# Shaping a nanobody interface with a DUF4242 protein

The target was a bacterial DUF4242 domain-containing protein.

Target sequence: MPRYVVERDLPDAGKLSSSDLQGISQKSCDVLEQLGPKVQWVESYVTDDKVYCVYISPDETLIRKHAELGEFPVTSIKEVKTIIDPTTAE

Starting nanobody, numbered sequentially along the chain: EVQLVESGGGLVQPGGSLRLSCAASGRAFSIYISGWYRQAPGKGRELVAGISALGRRTGYADSVKGRFTISRDNAKNTLYLQMNSLRPEDTAVYYCAFSVMLDISSDPEKYSYWGQGTLVTVSS

Co-folded model of the target and the binder:
């Protein structure tokens, strides 16, 4: 099943408290529960002013619906074509 | 840390209008569901109006529907309440409240950040 990386512009995201991050995570889980098991949130990387979210989904439509229902900003959605790591050099 | 400062309260005659503002300290303001609560003397806090993080959904107490309008300007980190056709029973301290959650809630325990309040008095 395809993997996607979602880029979100969120000013001062790196300054969010642990309580805010817990609330964001709970909101995301609640929306995913509504959407059903075909879309899976893998993890998110929170930086100073951007959040990069990784999903497994059959297509981009469910990822956009997740953002619509949760009112999460979307700057771009990119399908992962391949994954590399140090073992790829072998 | 989020800090909230309300303004725009005062004394107004019945049928008059006021516009309340709530300025938030700049920090990912667009993640928060926001609301206006009010508390009259001897009563609990009552949700007046709520607005979703990007403003796509709003909710109002039945007692204010059609008279009050909630809005937000995420570029200015500001929440507003336009109050028209004011009645003596609208007299209360008005508070803005913010939280990260999916749906607007009438339960004040769900809100993480609160302002100090602004007094609205509707009297002849």
């Amino acid at each position: 099943m395809p993997r996607y990386v979602v880029e979100r512009d969120l000013p001062d995201a790196g300054k969010l408290s642990s309580s805010d991050l817990q609330g964001i995570s709970q909101k995301s889980c609640d929306v995913l529960e509504q959407l059903g098991p075909k879309v899976q949130w893998v993890e998110s990387y929170v930086t100073d002013d951007k959040v990069y979210c990784v999903y497994i989904s059959p297509d981009e439509t469910l990822i956009r619906k997740h953002a619509e229902l949760g009112e999460f900003p979307v700057t771009s959605i990119k399908e992962v074509k391949t994954i590399i790591d140090p073992t790829t050099a072998e | 840390e989020v800090q909230l400062v309300e303004s725009g309260g005062g004394l107004v005659q019945p049928g008059g209008s006021l516009r309340l503002s709530c300025a938030a300290s700049g920090r990912a303001f667009s993640i928060y569901i926001s609301g206006w609560y009010r508390q009259a003397p001897g009563k609990g806090r009552e949700l007046v109006a709520g607005i979703s993080a990007l403003g796509r959904r709003t909710g109002y107490a039945d007692s204010v529907k059609g008279r009050f309008t909630i809005s937000r300007d995420n570029a200015k980190n500001t929440l507003y309440l336009q109050m028209n056709s004011l009645r003596p029973e609208d007299t209360a301290v008005y508070y803005c409240a913010f939280s990260v959650m999916l749906d607007i809630s009438s339960d004040p325990e769900k809100y993480s950040y609160w302002g100090q309040g602004t007094l609205v008095t509707v009297s002849s």

All structures and binding outcomes were predicted by computation, and none was measured.

## The binder loops around target D20 and E71

The first variant combined R to Y at position 27, in CDR1, with V to I at position 100, in CDR3. Binder R27 had made a salt bridge with target D20 and a hydrogen bond to the K15 backbone, while V100 had rested on target D20, G23 and I24. Carrying both replacements, the binder was predicted to bind much like the starting design, which remained the running best. Y27 lay against target K15, and I100 kept the valine's partners. New packing may have offset the lost polar bonds.

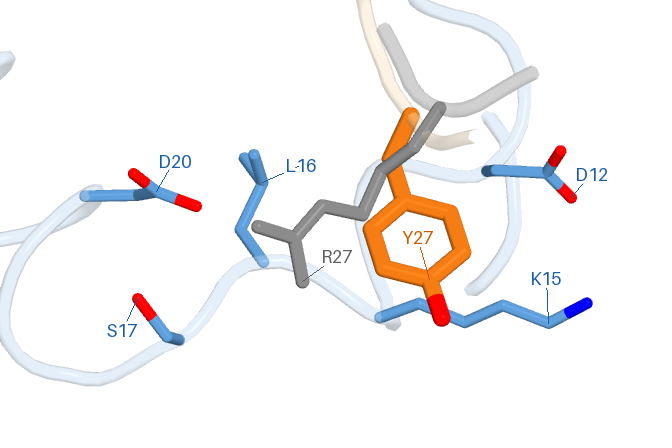
R to Y at position 27, with the old side chain gray, the new one orange, and target D12, K15, L16, S17 and D20 blue. These views use one predicted model apiece and draw its polar contacts as dashes; some don't hold up in repeat predictions, and the text doesn't count them.

Next came G to R at position 26, where the CDR1 glycine had only grazed target D12. This replacement produced tighter predicted binding and was carried forward. The arginine also only grazed D12, and binder R27 lost its salt bridge, so the contacts did not explain the gain.

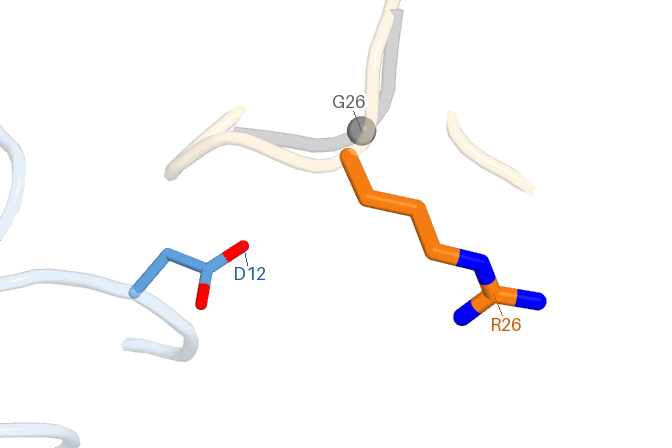
G to R at position 26, beside target D12.

R to Y at position 56, in CDR2, was paired with S to R at position 112, in CDR3. R56 had leaned on target E71, and S112 had lacked a steady partner. The pair counted as a predicted winner and joined the running best. Y56 still lay against E71, R112 touched and hydrogen-bonded to target S19, and V100 gained contact with target D20. The new attachment at S19 may have helped, but neither replacement was tested alone.

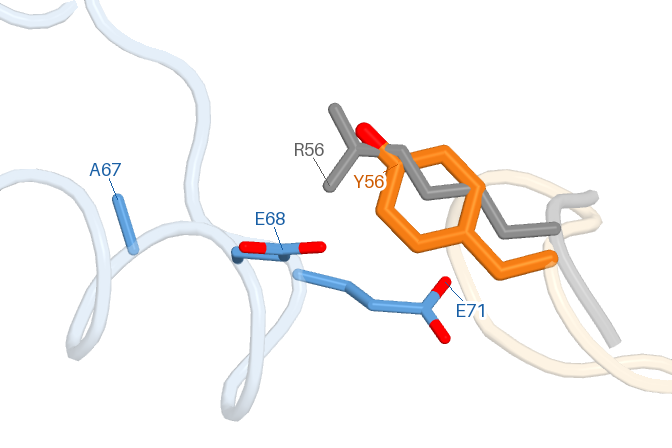
R to Y at position 56, with target A67, E68 and E71.

The next variant made R to Y at position 27, Y to W at position 32 and V to I at position 100. In the running best, R27 touched target P11 and D12, Y32 hydrogen-bonded to target D20, and V100 covered target D20, G23 and I24. According to the prediction, this set made the binder far worse at holding the target. No reliable bound arrangement emerged, leaving no contacts to interpret.

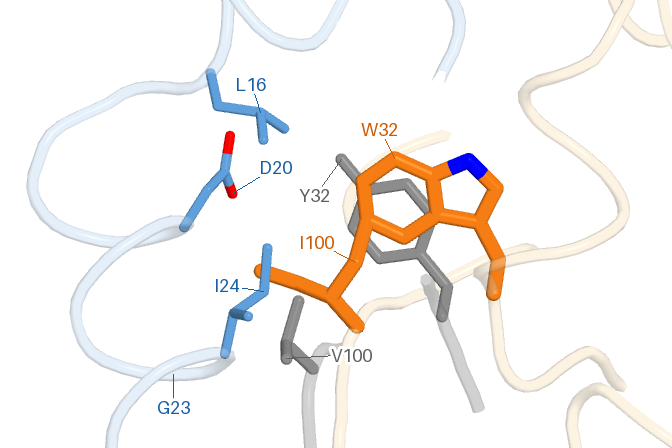
V to I at position 100 and Y to W at position 32, with target L16, D20, G23 and I24.

Y to W at position 32 and V to I at position 100 were then combined with R to L at position 26. All three old residues had contacted target D20, R26 by now through a salt bridge. With these replacements, the binder was predicted to bind better, and it became the running best. L26 had no stable partner, W32 lay against D20, and I100 covered the valine's patch. Binder Y113 lost its hydrogen bond to D20, while R112 gained a salt bridge there. Larger nonpolar side chains may have suited this helix, though their effect seemed to depend on the residues at positions 26 and 27.

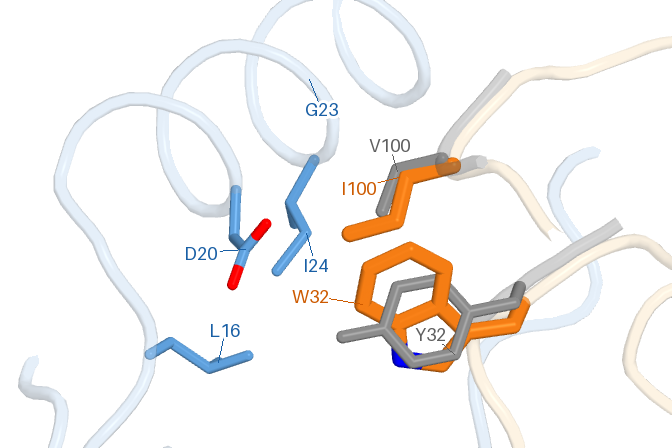
V to I at position 100 and Y to W at position 32, near target L16, D20, G23 and I24.

A CDR3 variant joined I to V at position 100, M to E at position 101 and R to D at position 112. I100 and R112 had both engaged target D20, and M101 had brushed target K27. The computed result was much weaker binding. V100 and D112 both lacked contact with D20, although Y113 regained its hydrogen bond, and E101 only brushed K27. Reduced packing and added negative charge near an aspartate were both plausible causes.

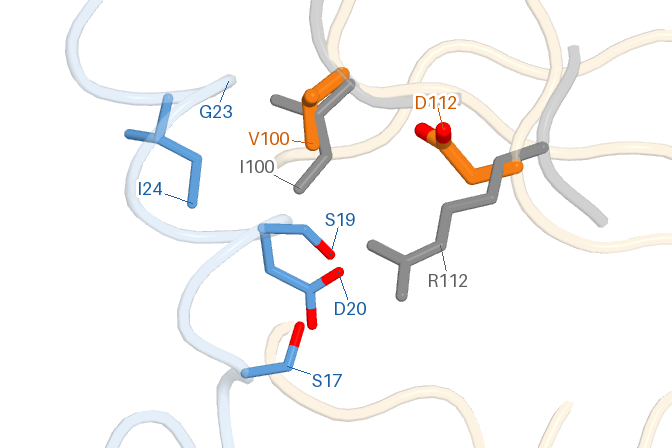
I to V at position 100 and R to D at position 112, with target S19, D20, G23 and I24.

## CDR2 and the target loop at E71

G to A at position 55 altered a residue whose backbone had hydrogen-bonded to target E71. The replacement rated as neutral for predicted binding and was not kept. A55 hardly reached E71, suggesting that this bond was dispensable.

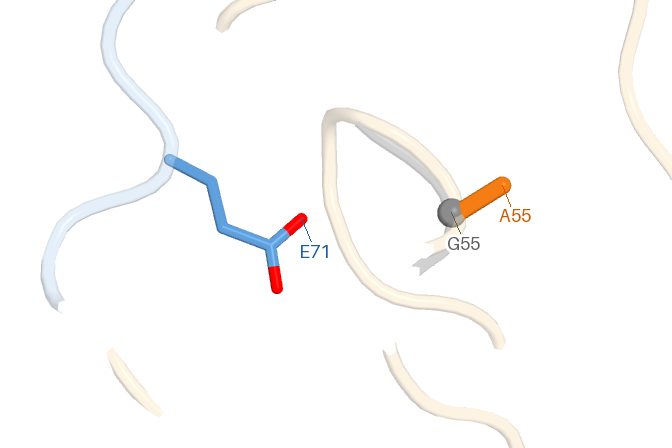
G to A at position 55, beside target E71.

L to I at position 54 followed. The leucine had nestled against target E71 and P73, with a backbone hydrogen bond to E71. In the prediction, isoleucine left the binder far less able to hold the target. It kept the E71 contacts but missed P73, and binder Y56 parted from target E68. Branching closer to the backbone probably changed the loop's fit.

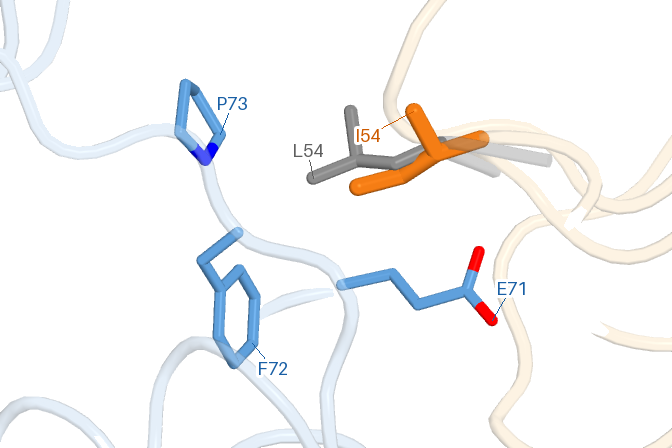
L to I at position 54, with target E71, F72 and P73.

G to S at position 55 revisited the glycine bonded to target E71. Carrying serine, the binder was expected to bind far worse than the running best. S55 kept the backbone bond and added a side-chain bond to E71, but Y56 lost its packing against target E68 and E71, and I100 against target D20. The extra hydrogen bond apparently could not repay those losses.

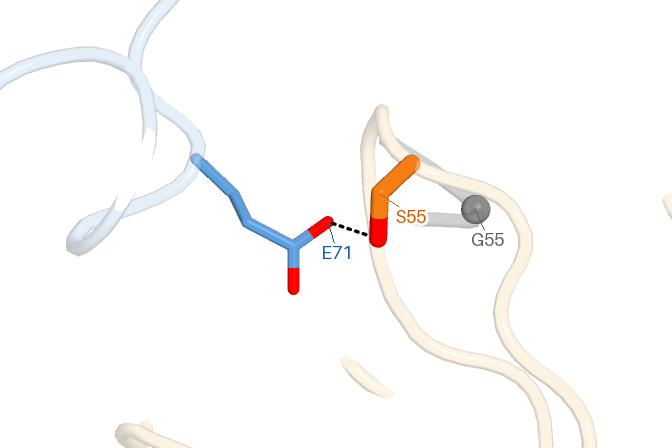
G to S at position 55, beside target E71.

Another variant combined L to V at position 54, G to A at position 55 and R to H at position 57. L54 and G55 had bound target E71 through their backbones, and R57 through a salt bridge. Together the replacements produced much weaker modelled binding. V54 missed target P73, A55 scarcely met E71, and H57 made no lasting contact. The shorter valine and the loss of arginine's charge were likelier causes than the alanine, which had been neutral alone.

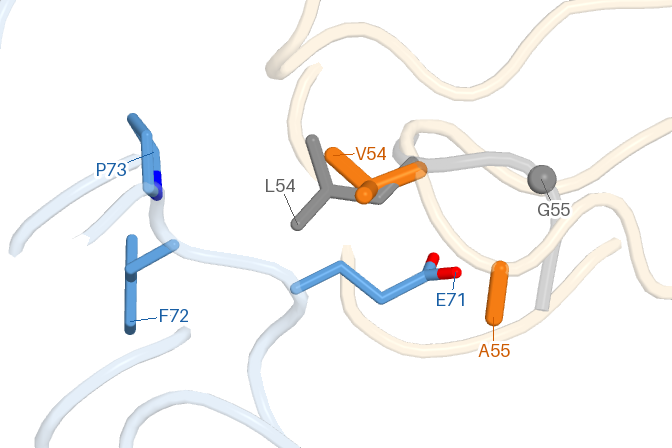
L to V at position 54 and G to A at position 55, with target E71, F72 and P73.

## Side chains facing target D20 and P73

R to D at position 112 was now tried alone, reversing the charge that had paired with target D20. It proved neutral in the prediction, and R112 stayed. D112 found no steady partner, so the salt bridge seemed to contribute little. The earlier CDR3 loss therefore probably involved position 100, position 101 or the combination.

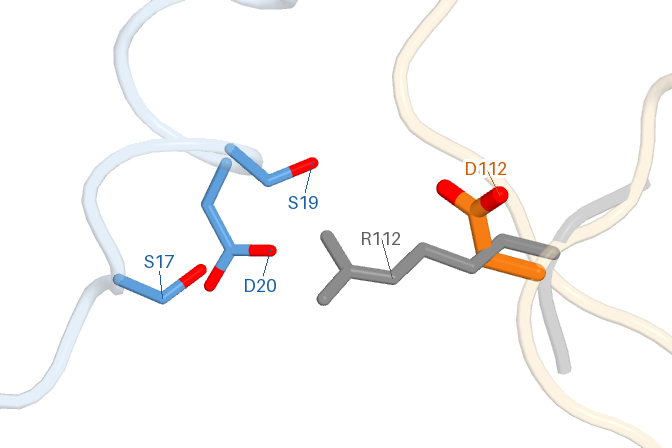
R to D at position 112, with target S17, S19 and D20.

L to Y at position 54 put an aromatic ring where leucine had met target E71 and P73. According to the prediction, it made the binder worse at holding the target. Y54 touched target F72 in place of P73, Y56 left target E68, and binder A28 and G55 lost backbone hydrogen bonds. As with isoleucine and valine, the result suggested that leucine's particular shape mattered.

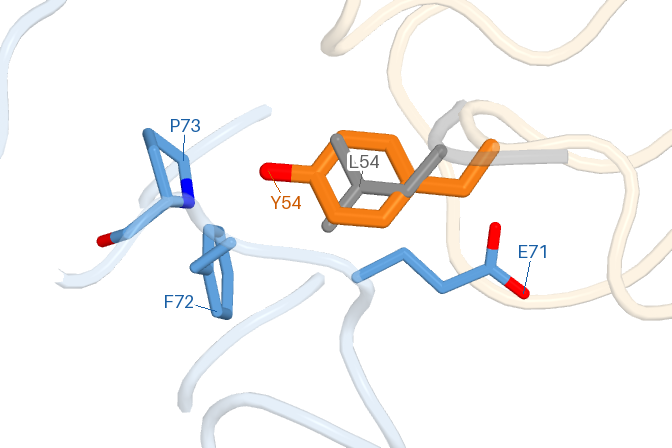
L to Y at position 54, with target E71, F72 and P73.

## CDR1 and CDR3 along the target from L10 to Q34

R to Y at position 27 returned as a single replacement, with the arginine now lying along target D12, K15 and L16. Carrying tyrosine, the binder was predicted to bind better and became the running best. Y27 had the same partners, so its rigid ring perhaps fitted them more snugly. This design differed from the earlier, far worse Y27, W32 and I100 variant only in having L26 in place of R26, showing how much a neighbor could matter.

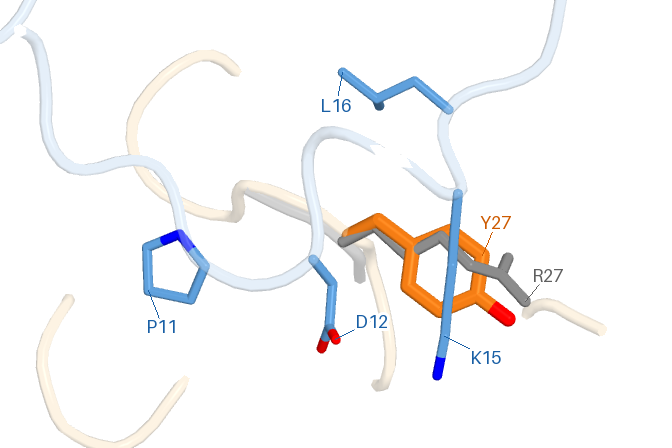
R to Y at position 27, with target P11, D12, K15 and L16.

I to N at position 100 placed an amide where isoleucine had covered target D20, G23 and I24. The outcome was far weaker predicted binding. N100 hydrogen-bonded to the D20 backbone but packed only against G23. A polar bond seemed a poor substitute for nonpolar cover on this helix.

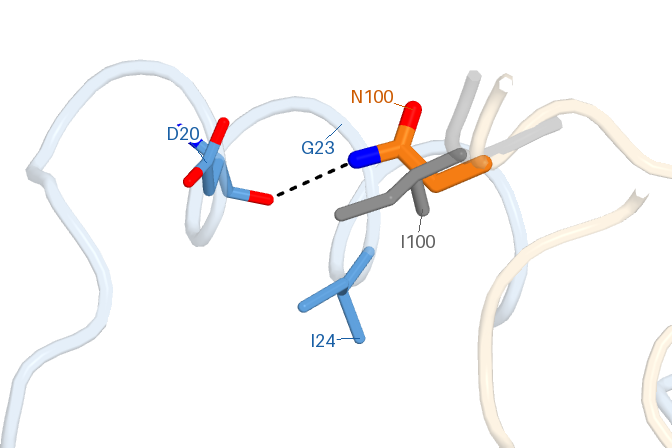
I to N at position 100, with target D20, G23 and I24.

A to K at position 28 came with R to H at position 112. A28 had sat against target L10 and L16, bonded backbone to backbone with P11, while R112 had engaged target S19 and D20. The pair ranked as a heavy loser for predicted binding. No dependable complex was obtained, though lysine may have been too large for the alanine's site.

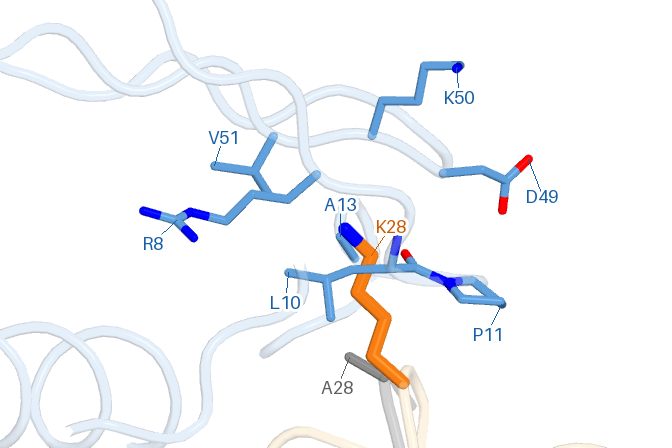
A to K at position 28, with the variant laid onto the earlier design's pose, near target R8, L10, P11 and D49.

Y to R at position 27 was combined with I to S at position 31. Y27 had touched target D12, K15 and L16, and I31 had packed against target L10, L16 and I24, its backbone bonded to target K27. By the prediction, the binder held the target far less well. It shifted position, with R27 and S31 bonding to target D9 and A28 losing its hold on target L10 and L16. Removing a hydrophobic anchor may have allowed the shift, although the replacements were not separated.

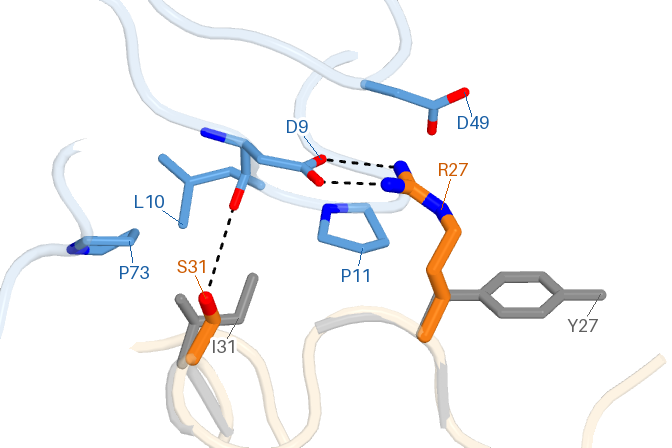
Y to R at position 27 and I to S at position 31, with the old binder laid onto the new pose, near target D9, L10 and P11.

Another variant brought together Y to T at position 27, I to R at position 100 and R to Y at position 112. Y27 had lain along target D12, K15 and L16, I100 had covered target D20, G23 and I24, and R112 had bonded to target S19 and D20. Carrying all three, the binder was predicted to bind far worse than the running best. It could not be placed reliably on the target, so no contacts were available to explain the loss. A long, charged arginine may have fitted the isoleucine's largely nonpolar site poorly, but none of these replacements was tested alone.

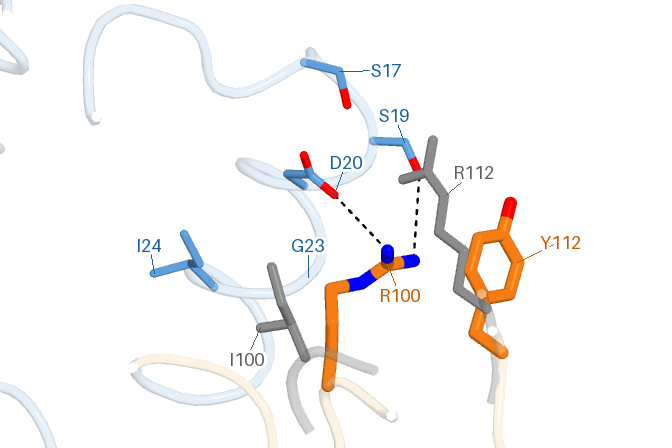
I to R at position 100 and R to Y at position 112, with target S17, S19, D20, G23 and I24.

S to D at position 30 was paired with L to F at position 102. Binder S30 had skimmed target L10, E71 and P73, and L102 had rested on target K27 and V31. What the pair produced was weaker predicted binding. The new aspartate touched P73, while F102 left K27 and met target D30, V31, Q34 and L69. A charge beside the nonpolar proline, or the ring's different fit, could have been responsible.

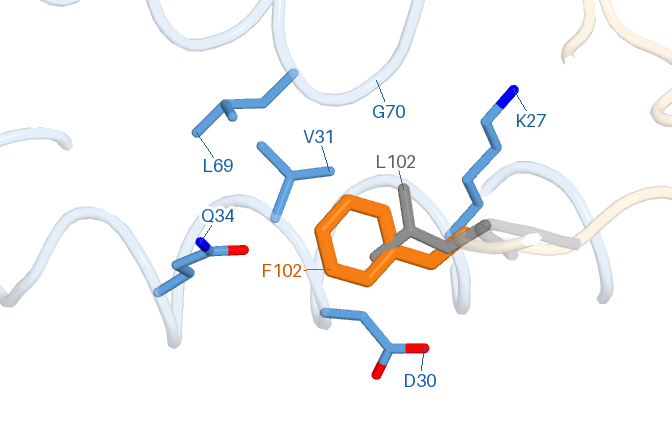
L to F at position 102, with target K27, D30, V31, Q34 and L69.

## The interface as a whole

The best design carried L26, Y27, W32, Y56, I100 and R112. It had a confidently modelled interface and was predicted to bind far better than the start.

Final sequence: EVQLVESGGGLVQPGGSLRLSCAASLYAFSIWISGWYRQAPGKGRELVAGISALGYRTGYADSVKGRFTISRDNAKNTLYLQMNSLRPEDTAVYYCAFSIMLDISSDPEKYRYWGQGTLVTVSS

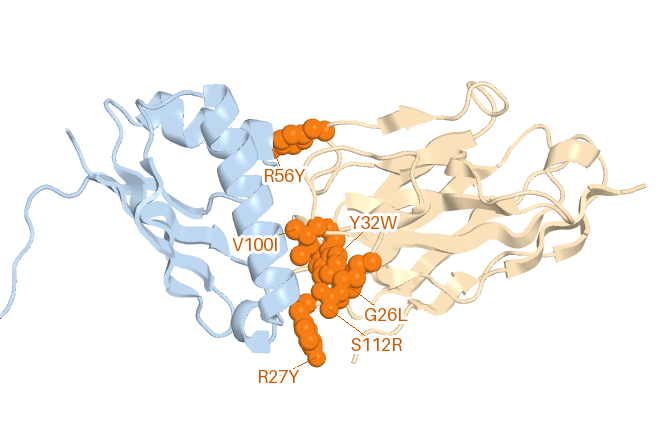
The whole final complex, with the target pale blue, the binder pale orange and side chains that differ from the start as orange spheres.

The predictions favored nonpolar cover over target L10, L16, G23 and I24, supplied by a small A28 and aliphatic I31 and I100. Binder Y27 and W32 added aromatic packing when accompanied by L26, and L102 extended the interface along the helix. Around target E71, the predictions favored a CDR2 with S52 and the backbone providing hydrogen bonds, leucine at position 54, glycine or alanine at 55, Y56 reaching target E68, and a positive R57. The salt bridge from binder R112 appeared optional.

The changes to avoid were asparagine at position 100, serine at 55 and reshaping L54, and, less certainly, a polar residue at 31 or a long, charged one at 28 or 100. For this target, the predictions generally favored preserving close packing over adding hydrogen bonds at its expense.